User: What surface of the target, a coil-containing protein, does this nanobody cover?
Target: MEILSEEVLKRLELAEICKIRKALNKFIARLRREFRKYQCNKVDEKYYKKHLWYSTVVDQHINHKLRHSA
Starting binder: QVQLQESGGGLVQPGGSLRLSCAASGSTISGLLMGWYRQDPGKGRELVALITPFGFTFYAGSVKGRFTISRDNAKNTVYLEMSSLKPEDTAVYYCNAVRFSLTGDDEEFWGQGTQVTVSS

The two are predicted to dock like this:
Amino acid sequence: MEILSEEVLKRLELAEICKIRKALNKFIARLRREFRKYQCNKVDEKYYKKHLWYSTVVDQHINHKLRHSA
Amino acid sequence: QVQLQESGGGLVQPGGSLRLSCAASGSTISGLLMGWYRQDPGKGRELVALITPFGFTFYAGSVKGRFTISRDNAKNTVYLEMSSLKPEDTAVYYCNAVRFSLTGDDEEFWGQGTQVTVSS
Repeated sequence: MEILSEEVLKRLELAEICKIRKALNKFIARLRREFRKYQCNKVDEKYYKKHLWYSTVVDQHINHKLRHSA
Repeated sequence: QVQLQESGGGLVQPGGSLRLSCAASGSTISGLLMGWYRQDPGKGRELVALITPFGFTFYAGSVKGRFTISRDNAKNTVYLEMSSLKPEDTAVYYCNAVRFSLTGDDEEFWGQGTQVTVSS
């Protein structure tokens, strides 16, 4: 799944970034099932870990927009 | 520069319990993806558990329900609580931290490892 830059995330409207979060959650759930099934894959592991981390970045941007929405 | 130091390993009987600690220094862990890995000699490191900055967890199937990863950002420490230990859990356990970036290179840090031996 494409990982968006900080600049793009800052410019997105709340509704748009919430759609990204929903798609990202589904993608992570799919990666988690594949990773458990195969038990190892060095490339797939880092990819999974990066998306887990990316979900926290997306959440931080959502929280920021909720605190500062006009 | 993040430095990681594991502790809490040792010799334990099957069915026993251990708590591993990973103390971090040099930087806070609050934004880092933290994990525990284990390794038998001559083999690659196997992922055991992950915990995200917001506390979401992942476990390898072989340890799910028996192991618990947690983080205490105030103490800059990550834990692995291991219960119902089996001989198959015998390994060197390593703490891992990753500073991911949206645009730059990711940084990965490893501890020195702590030996866990499960033997009757």

Expert: A mostly helical face, rich in lysines and aromatics, running from Arg32 to Gln60, plus Glu6 near the N-terminus. Numbering is sequential along each chain, without an antibody scheme. All structures and outcomes here are predicted, not measured.

User: Binder Phe58 in CDR2 packs against target Arg32, Phe35 and Tyr48. In CDR3, Phe100 contacts target Lys49, Lys50 and Trp53, and Ser101's backbone hydrogen-bonds to Lys50. Does p.Phe58Asp + p.Phe100Lys + p.Ser101Asp hurt binding?

Expert: Yes, predicted binding falls sharply, leaving no reliable pose. Replacing two rings with charges probably costs packing, though no substitution is isolated.

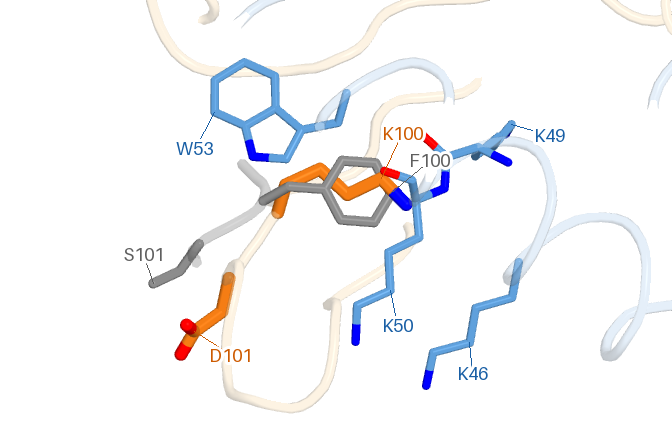
Close-up of p.Phe100Lys + p.Ser101Asp near target Lys49, Lys50 and Trp53, with old side chains gray, new ones orange and target residues blue. Each close-up shows one of several predicted models, with close polar atoms joined by dashes; the text counts only contacts that most of the models share.

User: What should p.Phe100Leu alone do to that lysine and tryptophan contact?

Expert: Probably weaken binding greatly. The model cannot place this mutant confidently. Leucine is hydrophobic too, but perhaps lacks the flat face that suits tryptophan and lysine side chains.

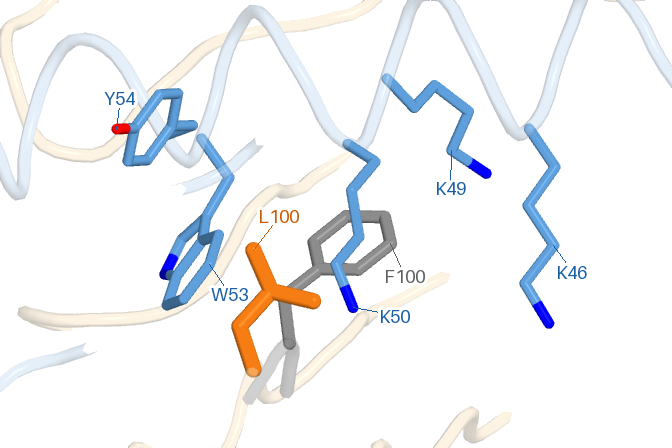
p.Phe100Leu laid onto the earlier pose, near target Lys49, Lys50 and Trp53.

User: Binder Thr57 grazes target Arg32, Ser101 bonds to target Lys50, and Leu102 packs against target Glu6, Trp53, Tyr54 and Val57. Does p.Thr57Leu + p.Ser101Leu + p.Leu102Ser make it stick better?

Expert: No, predicted binding is far worse, with no dependable placement. Losing Leu102's nonpolar bulk is one plausible cause among three.

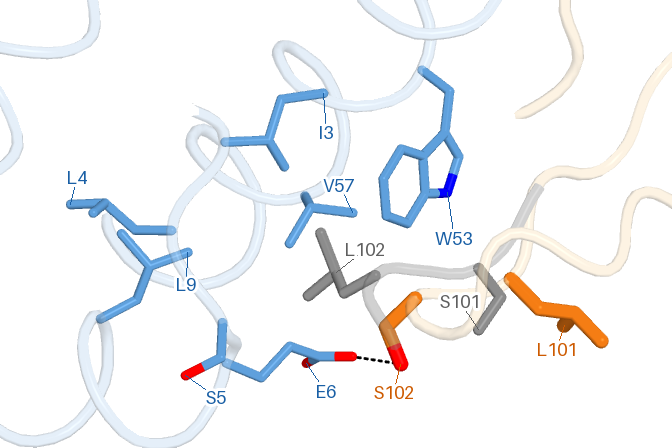
p.Ser101Leu + p.Leu102Ser near target Glu6, Trp53 and Val57.

User: Binder Tyr59 brushes target Arg36, Phe100 meets target Trp53 and the lysines, and Asp106 forms a salt bridge with target Lys50. Should p.Tyr59Leu + p.Phe100Met + p.Asp106Val bind worse than the incumbent, still the starting design?

Expert: Yes, much worse in the prediction, and its pose is unresolved. A ring and a complementary charge vanish together at the lysines; either could matter.

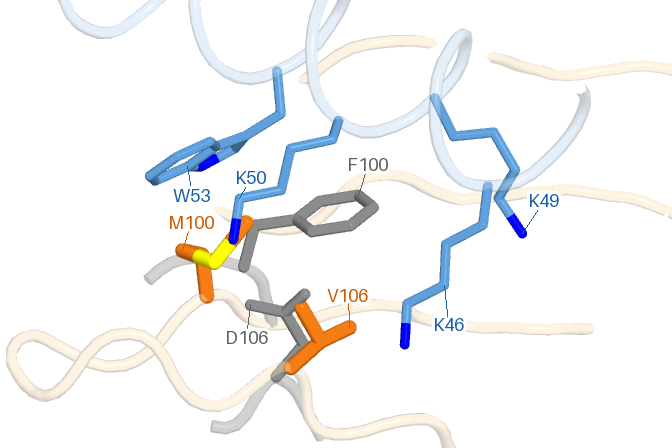
p.Phe100Met + p.Asp106Val laid onto the earlier pose, near target Lys49, Lys50 and Trp53.

User: Would you keep or drop p.Leu102Gly, at the contact with target Glu6, Trp53, Tyr54 and Val57?

Expert: Drop it; predicted binding suffers badly, and no convincing complex forms. Glycine probably leaves that patch uncovered and loosens the loop.

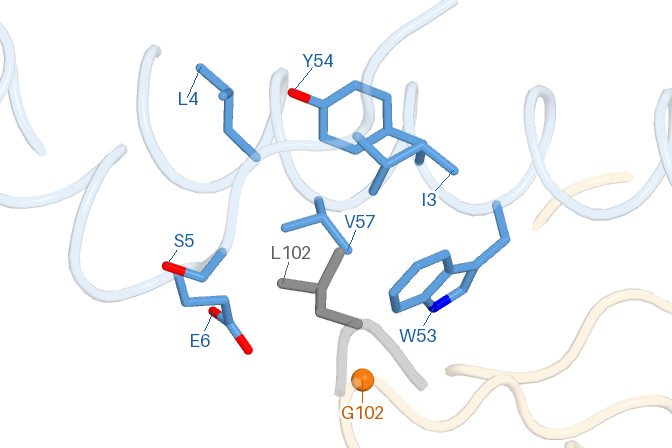
p.Leu102Gly near target Glu6, Trp53, Tyr54 and Val57.

User: Sort p.Phe100Tyr, against target Lys49, Lys50 and Trp53: stronger, weaker or no change?

Expert: No predicted change, so Phe100 stays. Tyrosine keeps all three contacts, suggesting that the aromatic ring is what counts.

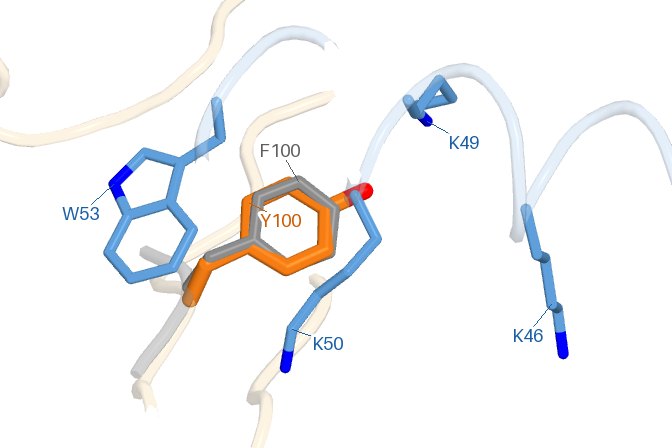
p.Phe100Tyr near target Lys49, Lys50 and Trp53.

User: Does p.Phe58Leu, against target Arg32, Phe35 and Tyr48, hurt binding?

Expert: No, predicted binding is essentially unchanged, and the incumbent stands. Leucine keeps only Tyr48. Binder Leu47 loses target Glu45, while binder Lys64 moves away from the like-charged target Arg36, possibly compensating. A ring seems optional here.

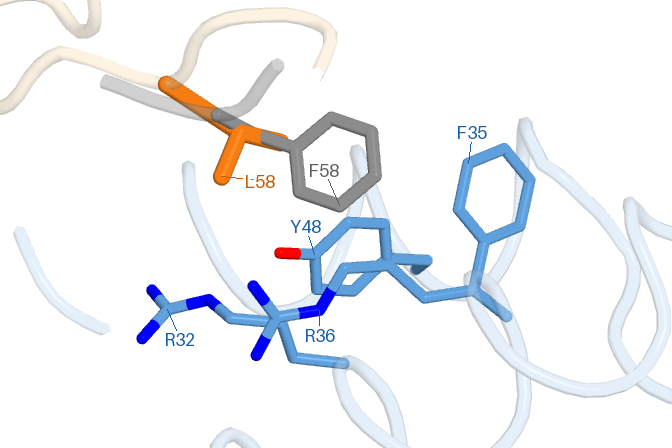
p.Phe58Leu near target Arg32, Phe35 and Tyr48.

User: Binder Gly31 in CDR1 only skims target Trp53. What would you expect from p.Gly31Asp?

Expert: Probably nothing to binding, so it is not adopted. Aspartate also just skims Trp53 and finds no charged partner.

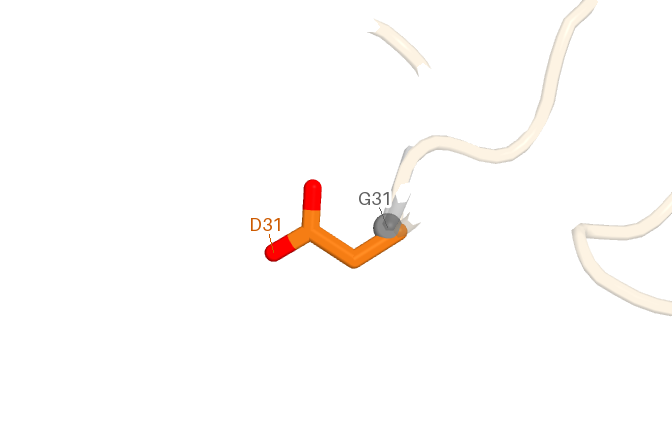
p.Gly31Asp, with no target residue close enough to draw.

User: Binder Thr103 in CDR3 has no lasting target contact. Does p.Thr103Ser improve binding?

Expert: Yes, predicted binding improves, making this the incumbent. Serine has no lasting contact either, so contacts do not explain the gain.

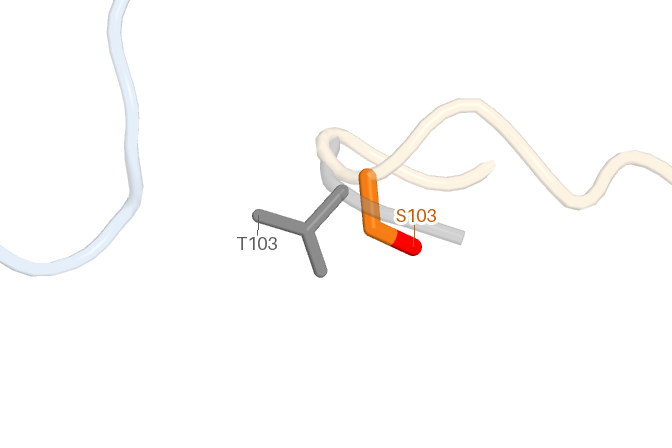
p.Thr103Ser, with no target residue near enough to show.

User: Binder Thr52 in CDR2 rests on target Leu52. Should p.Thr52Ala bind worse than this incumbent?

Expert: No, it is predicted to bind about the same, and threonine stays. Alanine only grazes target Leu52 and Thr56, so threonine's packing apparently adds little.

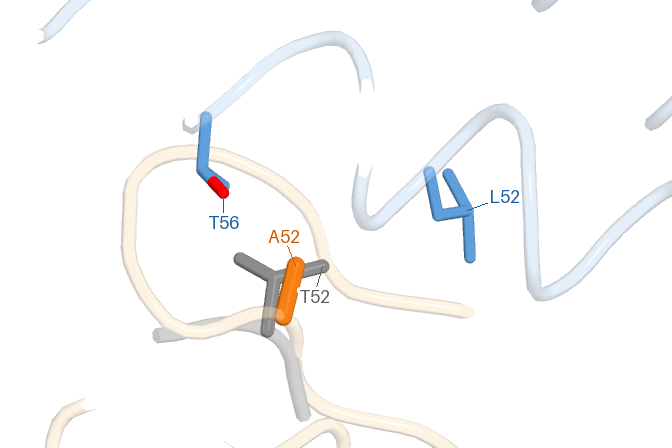
p.Thr52Ala near target Leu52 and Thr56.

User: Binder Phe54 contacts target Thr56, Asp59 and Gln60; binder Phe56 has no persistent partner; binder Phe58 now contacts target Arg32, Phe35, Arg36 and Tyr48. Keep or drop p.Phe54Asn + p.Phe56Ile + p.Phe58Met?

Expert: Keep it; predicted binding improves, and all three join Ser103 in the incumbent. Asn54 packs against target Thr56, Met58 against target Tyr48, and Ile56 still lacks a steady partner. Asparagine may suit that polar edge, but shrinking contacts do not explain the gain, and no single substitution can take credit.

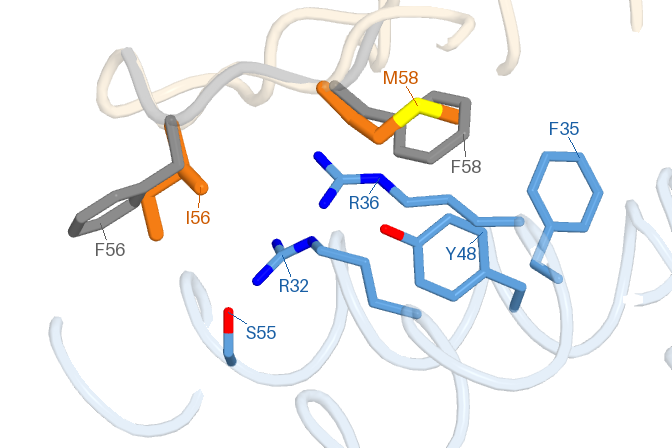
p.Phe56Ile + p.Phe58Met near target Arg32, Phe35, Tyr48 and Ser55.

User: Binder Leu102 now sits against target Glu6, Trp53 and Tyr54. Is p.Leu102Val stronger, weaker or unchanged?

Expert: A weaker predicted binder, so leucine stays. Valine contacts target Ile3, Leu4 and Ser5 instead, and binder Thr52 loses target Leu52. The shorter side chain probably cannot reach the aromatics properly.

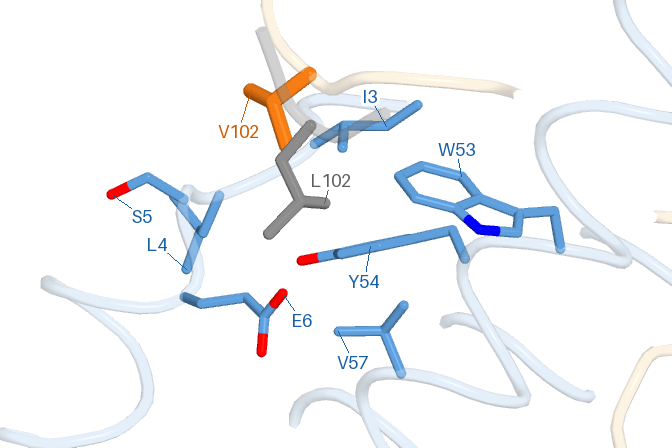
p.Leu102Val near target Ile3, Leu4, Ser5, Trp53 and Tyr54.

User: Does p.Ile56Val, at a binder position without steady contact, hurt binding?

Expert: No, computed binding barely moves, and isoleucine remains. Valine also lacks a partner, so the missing carbon probably matters little.

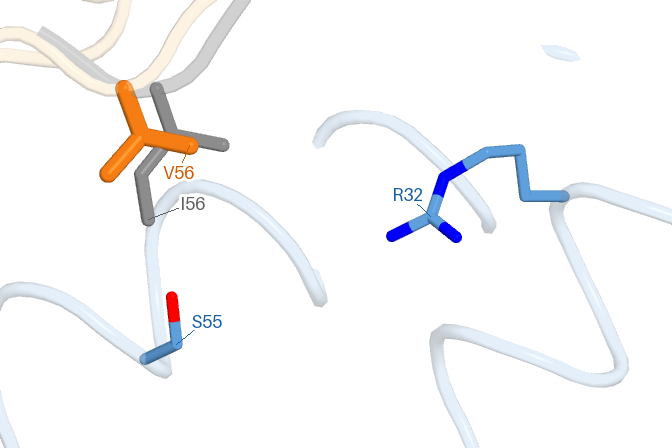
p.Ile56Val near target Arg32 and Ser55.

User: Binder Phe100 now touches target Lys46 alongside Lys49, Lys50 and Trp53. What should p.Phe100Leu do in this background?

Expert: Probably weaken binding severely, again without a trustworthy pose. The intervening gains apparently cannot replace the ring.

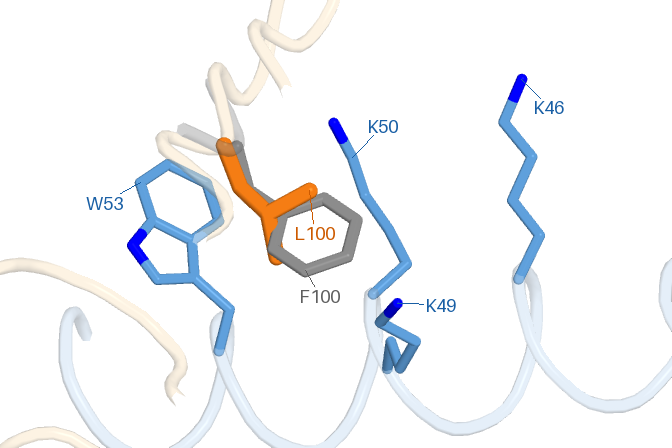
p.Phe100Leu near target Lys46, Lys49, Lys50 and Trp53.

User: Does p.Leu102Phe, against target Glu6, Trp53 and Tyr54, make it stick better?

Expert: No, predicted binding worsens, and the incumbent holds. Phenylalanine keeps Glu6 and Trp53 and adds target Ile3, Ser5 and Val57, but loses Tyr54; binder Thr52 also loses target Leu52. With glycine and valine both unfavorable, leucine's shape seems to matter more than bulk.

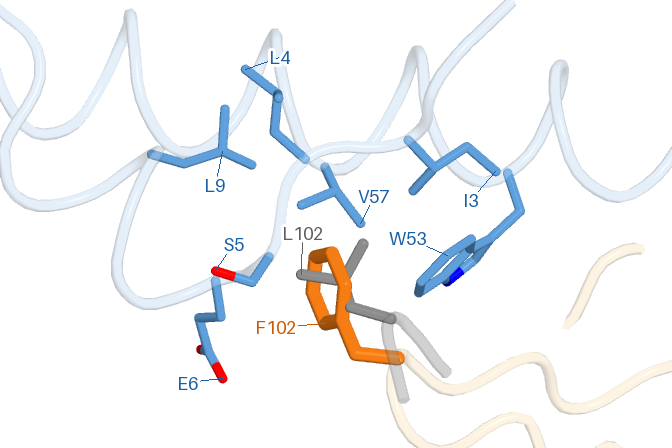
p.Leu102Phe near target Ile3, Ser5, Glu6, Trp53 and Val57.

User: Binder Thr52 now packs against target Leu52 and Thr56. Should p.Thr52Ala bind worse here?

Expert: No, it should bind better, and becomes the incumbent. Alanine keeps target Leu52, which binder Leu33 and Leu50 now also contact. Binder Asn54 gains a hydrogen bond to target Ser55, and binder Lys64's like-charge approach to target Arg36 eases. The smaller residue may let the remodelled CDR2 settle closer, which would explain why it was neutral earlier.

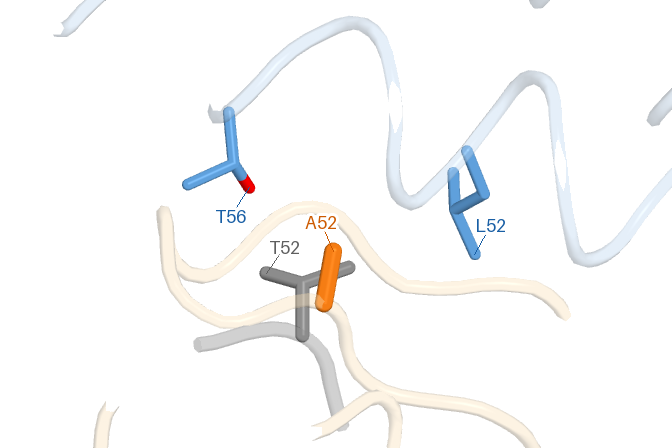
p.Thr52Ala beside target Leu52 and Thr56.

User: Which design is best overall?

Expert: The one carrying p.Thr52Ala + p.Phe54Asn + p.Phe56Ile + p.Phe58Met + p.Thr103Ser. It is predicted to bind far better than the start, with moderate confidence in its interface.
Final binder: QVQLQESGGGLVQPGGSLRLSCAASGSTISGLLMGWYRQDPGKGRELVALIAPNGITMYAGSVKGRFTISRDNAKNTVYLEMSSLKPEDTAVYYCNAVRFSLSGDDEEFWGQGTQVTVSS

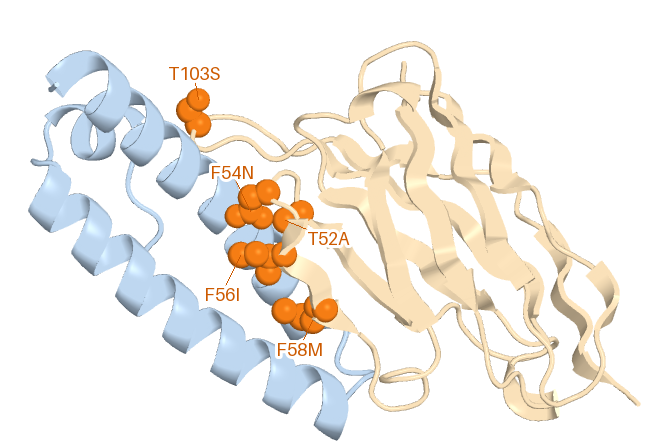
The final complex, target pale blue and binder pale orange, with side chains that differ from the start as orange spheres.

User: What does this target want from a binder?

Expert: The predictions favor an aromatic ring at binder position 100, against target Trp53 and its neighboring lysines, and leucine at 102, against target Glu6, Trp53 and Tyr54. The best model also meets those lysines with binder Asp106 and Glu108 salt bridges and Tyr37 and Asn96 hydrogen bonds, none tested alone.

In CDR2, they favor smaller side chains in combination: Ala52 against target Leu52; polar Asn54 bonding to target Ser55, Thr56 and Asp59; and flexible, nonpolar Met58 among target Leu31, Arg32, Phe35, Tyr48 and Leu52. Serine is preferred at binder position 103, for unclear reasons. The predictions argue against removing the ring at 100, or making 102 either smaller or bulkier.